Biochemist: The target is a transcriptional regulator from an Armatimonadota bacterium.

Target sequence: MKLLTIIYDSGIDETMMDLVESLGVSGWTKLSDLLGSGGRGPKLNSAIFPGTNHLLLVAVPDDQVERIRLALRRLQSEFRLKPGITLLCQDVEMLP

Starting minibinder: SSAKEKDLLVDFFMEALEKLAELAKKGATKEEVIKALKEIAKKAEENGVEKFKKIVEEIIKKYENEPISNMEFMRLLYKDINTYLLNVPKR

Modelled complex:
Amino acid sequence: MKLLTIIYDSGIDETMMDLVESLGVSGWTKLSDLLGSGGRGPKLNSAIFPGTNHLLLVAVPDDQVERIRLALRRLQSEFRLKPGITLLCQDVEMLP
Amino acid sequence: SSAKEKDLLVDFFMEALEKLAELAKKGATKEEVIKALKEIAKKAEENGVEKFKKIVEEIIKKYENEPISNMEFMRLLYKDINTYLLNVPKR
Repeated sequence: MKLLTIIYDSGIDETMMDLVESLGVSGWTKLSDLLGSGGRGPKLNSAIFPGTNHLLLVAVPDDQVERIRLALRRLQSEFRLKPGITLLCQDVEMLP
Repeated sequence: SSAKEKDLLVDFFMEALEKLAELAKKGATKEEVIKALKEIAKKAEENGVEKFKKIVEEIIKKYENEPISNMEFMRLLYKDINTYLLNVPKR
């Protein structure tokens, strides 16, 4: 089992959620309007340092990871600005 | 819409976001913000990107009469404009 962590600009949330639902994952958890800092500077959800990220946690079978990775990269290519999407993958054990 | 029109739309949305950041640092009023964005919208219309003007005026109308601070007004304008910018399709 793998835990996928997907971090993206909140501005593409509708498109991201449409994709995630279409992938048929068993479930997801979202953390909304997160603050952070990266290559495009700070996102502090303020007028001076505007913007936020969302974070999705999705637990999937190992054989689903590549399909989901390719779908996310295809999503990035559909837009003029090619939105940044961070995908992290960790081994996990889902406990009963 | 054409590839050139989409490129211009991106440019005008980015110009609007840059102006909002500048105005936020200055502590601009709602009235000053609305004036600045309408000037960019007029420029976009003159360059044939009427879609930008329609979107910006709709966003302004959404918030201009809300009982919110000048800073919150700018934050909400940024949020909506950034959403439009990020969703401009490649083709």

Structural biologist: All structures and binding effects here come from computational prediction, not laboratory measurement.

Biochemist: A24, in the binder's first helix, rests against target loop residues A47 and I48. Can A24→H out-bind the starting design?

Structural biologist: No, it is predicted to fall short. Histidine meets the target's I48 and F49, while binder M71 loses I48. The ring probably needs more room than this spot offers.

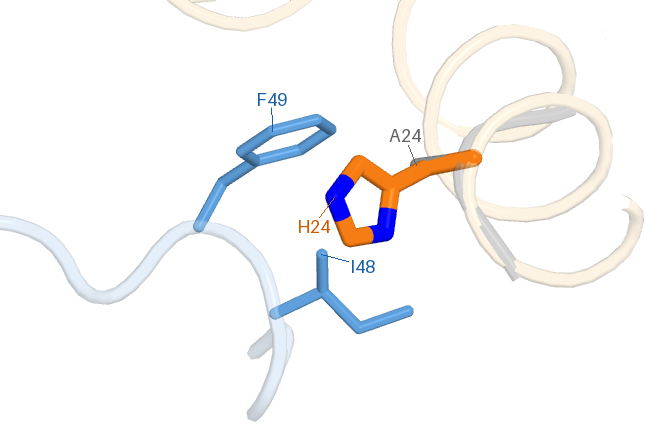
A24→H near target I48 and F49, with the old binder laid onto the new pose; old side chain gray, new orange, target residues blue. Throughout, dashed lines are the polar contacts of just the one model drawn; some don't hold up in repeat predictions, and the text doesn't count them.

Biochemist: Next come K25→M and P89→S. Helix residue K25 grazes target I48, and tail residue P89 hydrogen-bonds to target R80 through its backbone. Tighter or looser?

Structural biologist: Looser, in the prediction. M25 packs against I48 and S89 pairs backbones with R80, but binder V10 and V88 lose R80. The rearranged tail may cost more than it gains, though neither replacement is isolated.

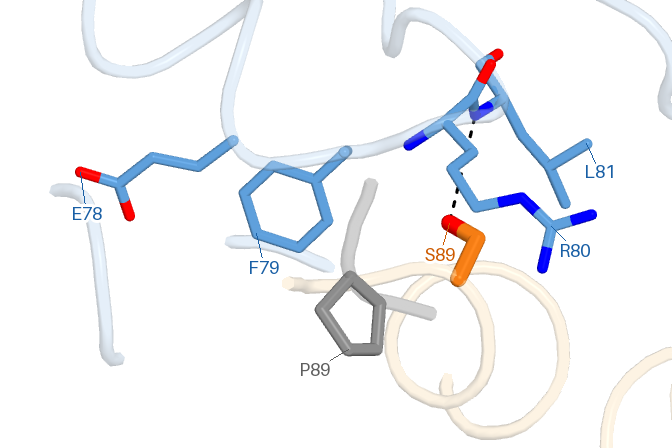
P89→S with target E78, F79, R80 and L81.

Biochemist: Consider V10→T, N82→D and V88→A. V10 touches target R80 and L81, N82 in helix four hydrogen-bonds to target D9, and V88 lies along R80, backbone to backbone. Upgrade or downgrade?

Structural biologist: A large predicted downgrade, with no reliable bound arrangement. Lost hydrophobic packing or an aspartate facing D9 could each contribute.

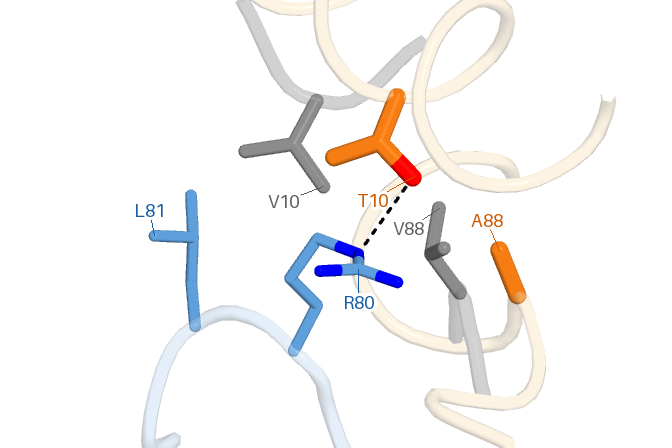
V10→T and V88→A with target R80 and L81.

Biochemist: A3, early in the first helix, only brushes target R80. Is binding preserved with A3→D?

Structural biologist: Preserved and improved, the model says. D3 forms a salt bridge with R80, joining the one from binder D7. That attraction apparently outweighs binder K6's positive charge, now close to the arginine. This mutant becomes the running best.

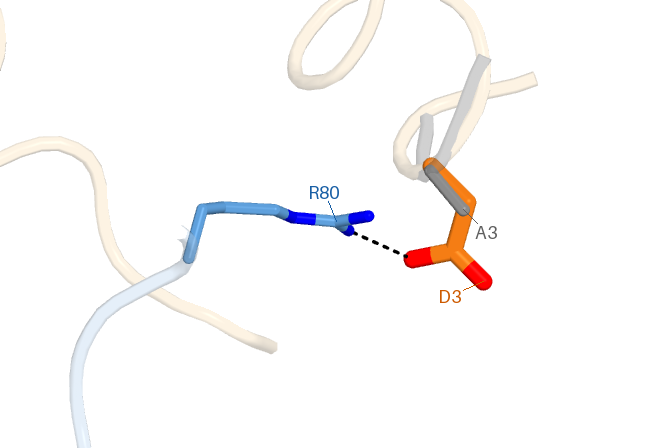
A3→D beside target R80.

Biochemist: In helix four, R75 hydrogen-bonds to target N45 and touches S46, while T83 touches target G11. The tail's K90 contacts target E78, F79 and R80. Would binding suffer with R75→D, T83→S and K90→V?

Structural biologist: Yes, it is expected to suffer. S83 adds a hydrogen bond to G11's backbone and V90 keeps the tail's backbone bonds, but D75 trades N45 and S46 for target F49. Binder A24 and M71 also lose target A47. A shifted grip on that loop is a plausible cause.

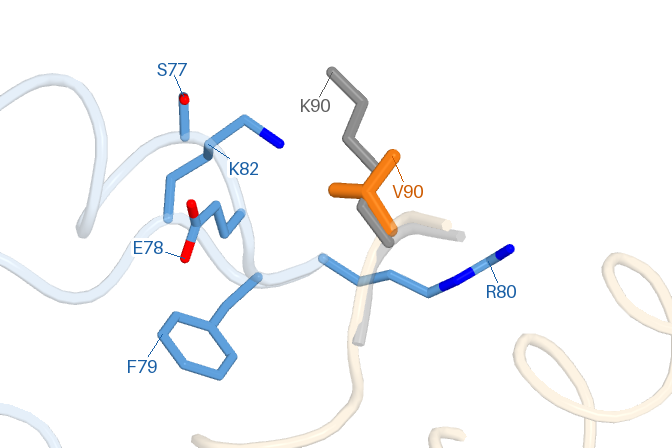
K90→V with target S77, E78, F79, R80 and K82.

Biochemist: Binder L86 nestles against target D9, G11 and I12, and N87 hydrogen-bonds to target T15 and G11's backbone. Can L86→D and N87→Q, with K90→A beside target E78, beat the running best?

Structural biologist: No, the mutant is predicted to fall far short, and the model cannot place it convincingly. Aspartate would put negative charge near D9, and glutamine may overreach asparagine's partners, but their effects are inseparable here.

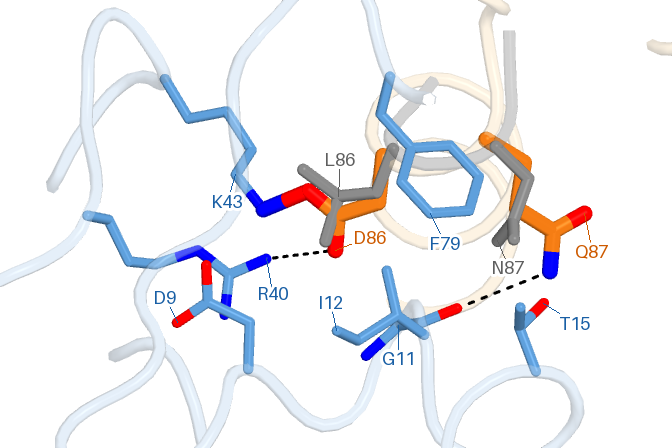
L86→D and N87→Q among target D9, G11, I12, T15, R40, K43 and F79.

Biochemist: What about N82→L, P89→D and K90→S? N82 bonds to target D9, while the backbones of P89 and K90 hold target R80 and, for K90, E78. Is binding tighter or looser?

Structural biologist: Much looser by prediction, and the complex is too uncertain to read. Leucine's side chain cannot hydrogen-bond to D9, which may matter, though the tail changes too.

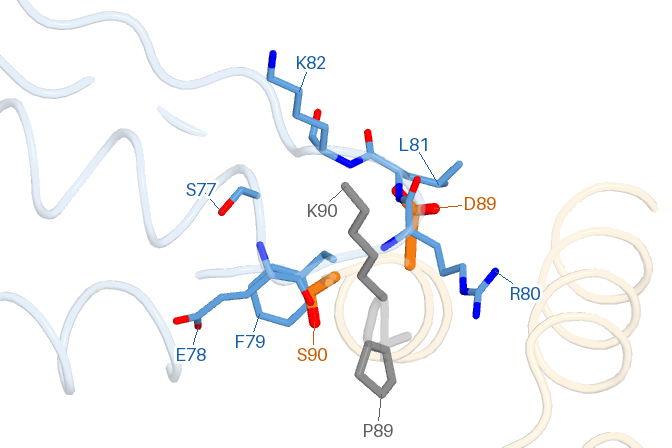
P89→D and K90→S near target S77 through K82, with the mutant laid onto the earlier design's pose.

Biochemist: Binder D3 has its salt bridge to target R80. Is D3→P an upgrade or a downgrade?

Structural biologist: A computed downgrade. Proline offers R80 only a backbone hydrogen bond, and binder L86 loses target G11. With alanine also inferior here, the negative charge looks valuable.

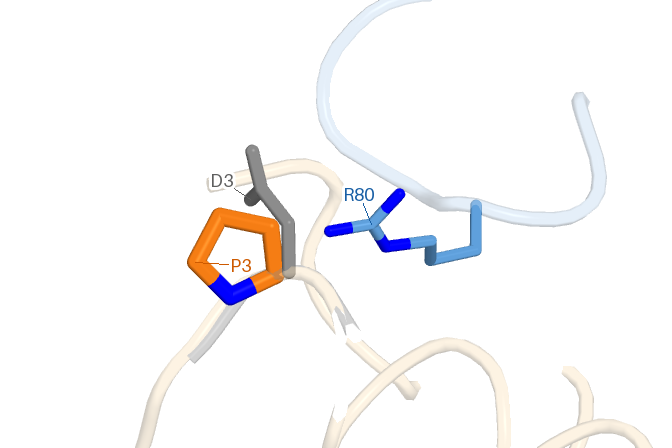
D3→P beside target R80.

Biochemist: Binder K6 and V88 both lie against target R80, and Y78 in helix four rests on target P50. Does binding survive K6→E, Y78→M and V88→Y?

Structural biologist: No, predicted binding drops sharply, leaving no trustworthy docking. Glutamate should suit an arginine, so I suspect the lost ring at 78 or the added bulk at 88, without being able to single one out.

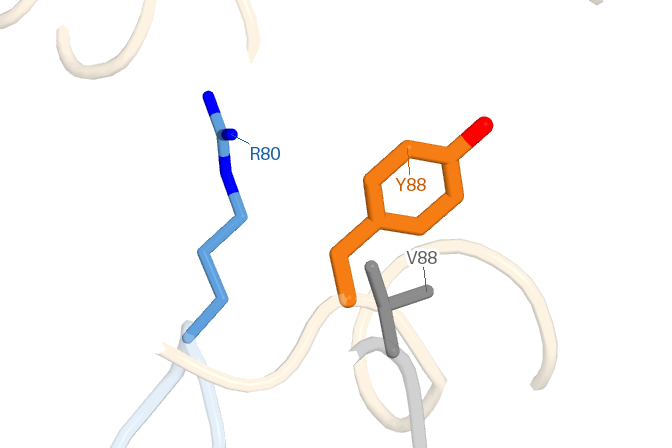
V88→Y beside target R80.

Biochemist: Back to binder R75, which bonds to target N45 and packs against N45 and S46. Would R75→K hurt binding?

Structural biologist: No, it should hold about steady in the model. Lysine keeps both packing contacts without the hydrogen bond, suggesting that a long, positive side chain is enough. The running best keeps arginine.

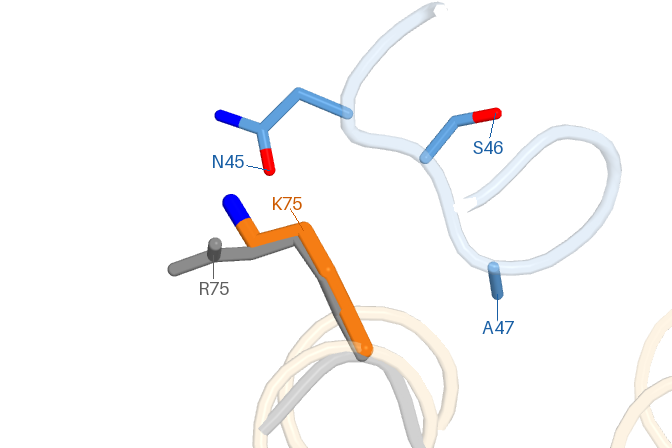
R75→K with target N45, S46 and A47.

Biochemist: N87 ends helix four, bonding to target G11 and T15 and touching F79. Can N87→Y out-bind the running best?

Structural biologist: No, it is computed to be far weaker, with no dependable binding mode. This lone replacement shows the position's sensitivity. Tyrosine probably cannot fit the space or reproduce the small amide's two hydrogen bonds.

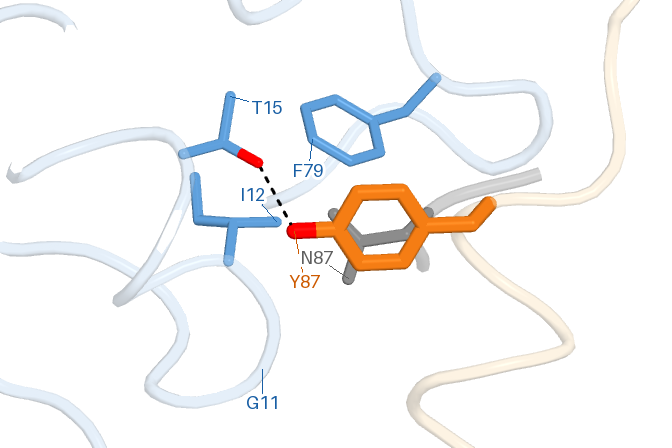
N87→Y with target G11, I12, T15 and F79.

Biochemist: Take A24→L with K90→R. The alanine touches target A47 and I48, and the lysine runs along target E78 to R80. Tighter or looser?

Structural biologist: Far looser, the prediction says. R90 adds a hydrogen bond to target S77's backbone, but L24 exchanges A47 for F49, binder M71 loses I48, and binder R75 loses target N45. The resemblance to histidine at 24 suggests crowding, though R90 may contribute.

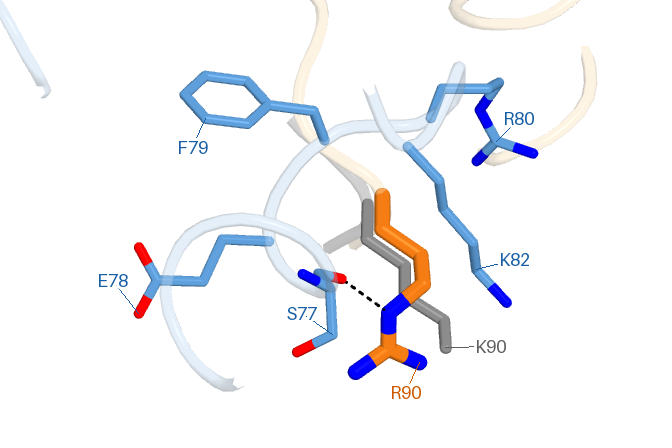
K90→R with target S77, E78, F79, R80 and K82.

Biochemist: In the first helix, K6 packs against target R80 despite their like charges, and D7 forms a salt bridge with it. Upgrade or downgrade for K6→L with D7→S?

Structural biologist: A predicted upgrade, and both go into the running best. L6 keeps the packing without the repulsion, and S7 hydrogen-bonds to R80. Relief of that repulsion may outweigh the lost salt bridge and binder P89's lost bond to R80.

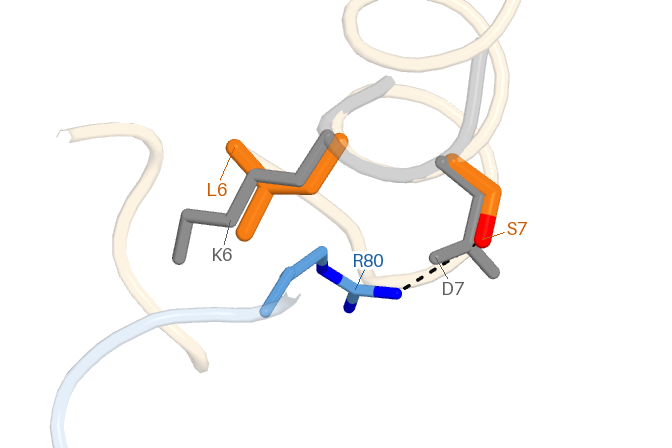
K6→L and D7→S beside target R80.

Biochemist: Now S7→D, A21→Q and K90→L. S7 bonds to target R80, A21 in the same helix has no steady partner, and K90 binds target E78 and R80 through its backbone. Is binding preserved?

Structural biologist: It is predicted to improve, so all three carry forward. D7 restores the salt bridge, Q21 hydrogen-bonds to target I48's backbone and touches P50, and L90 packs on E78 while keeping the backbone bonds. Binder K25 also gains I48, and P89 regains R80. The benefit may be shared among these changes.

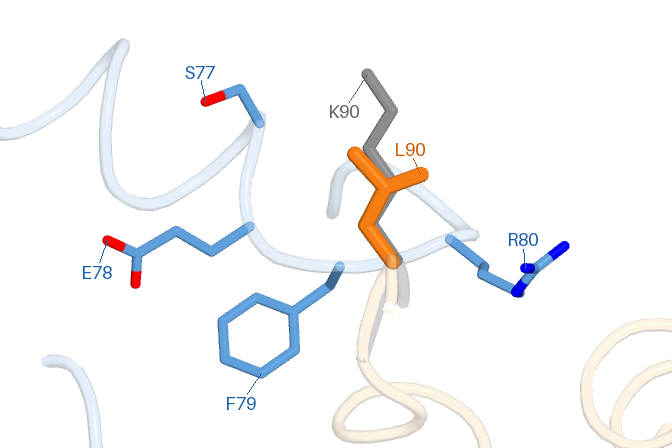
K90→L with target S77, E78, F79 and R80.

Biochemist: Binder T83 sits against target G11. Would binding suffer with T83→L?

Structural biologist: Yes, severely, by the model's estimate. Leucine still touches G11, and only binder P89's bond to target R80 disappears, so the contacts hardly explain the size of the drop. Bulk against the glycine loop may be awkward.

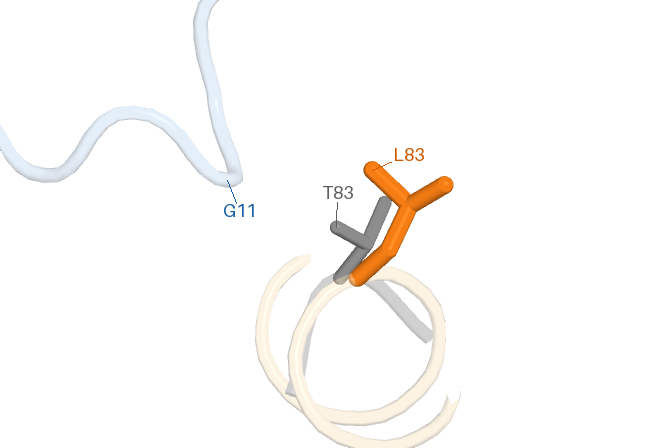
T83→L beside target G11.

Biochemist: Binder A24 still rests on target A47 and I48. Can A24→V outdo the running best?

Structural biologist: No, it falls short in the prediction. Valine keeps both contacts, but binder M71 loses I48 and binder N82 loses its bond to target D9. All three larger residues tried here accompany that M71 loss, which suggests they hold the surfaces apart.

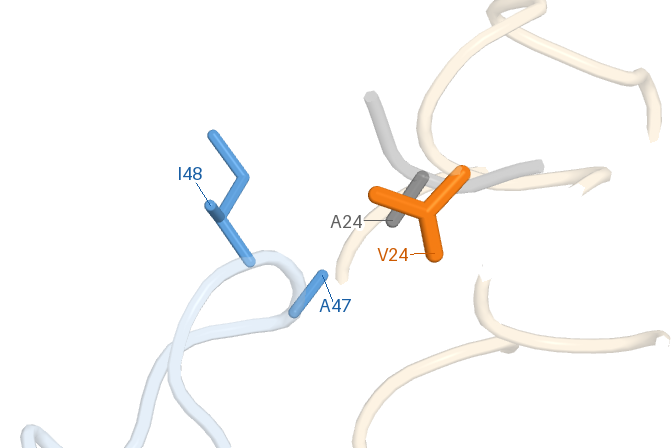
A24→V with target A47 and I48.

Biochemist: Which design is best overall?

Structural biologist: The one carrying A3→D, K6→L, A21→Q and K90→L, with D7 restored. It is predicted to bind far better than the start, with a confidently modelled interface.

Final sequence: SSDKELDLLVDFFMEALEKLQELAKKGATKEEVIKALKEIAKKAEENGVEKFKKIVEEIIKKYENEPISNMEFMRLLYKDINTYLLNVPLR

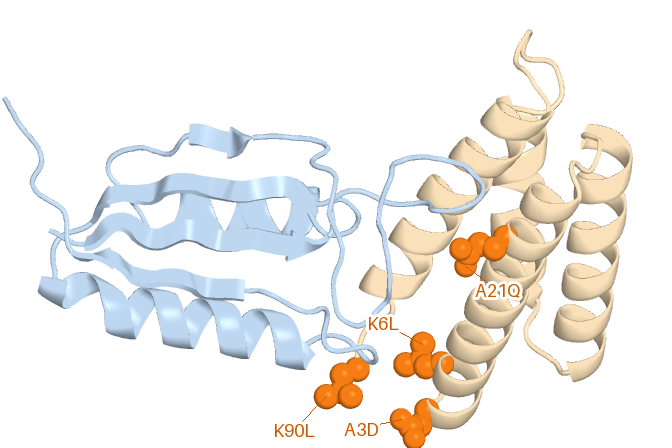
The final complex, with the target pale blue, the binder pale orange and side chains that differ from the start as orange spheres.

Biochemist: So what does this target want from a binder?

Structural biologist: Around target R80, the predictions favor aspartates at binder positions 3 and 7 and hydrophobic packing from L6, V10 and V88, without a competing positive charge. The binder's tail holds target E78 and R80 largely through its backbone, with leucine accepted at 90.

Against target D9 to T15, they favor a small amide at binder 87 and threonine over leucine at 83. N82's hydrogen bond and L86's hydrophobic packing look worth keeping, though these were changed only in combinations.

Along the target's N45 to P50 loop, they favor alanine at binder 24 and arginine or lysine at 75, with Q21 bonding to the backbone and M71 and Y78 supplying packing. The clearest things to avoid are extra bulk at 24, 83 or 87, and giving up the negative charge at 3.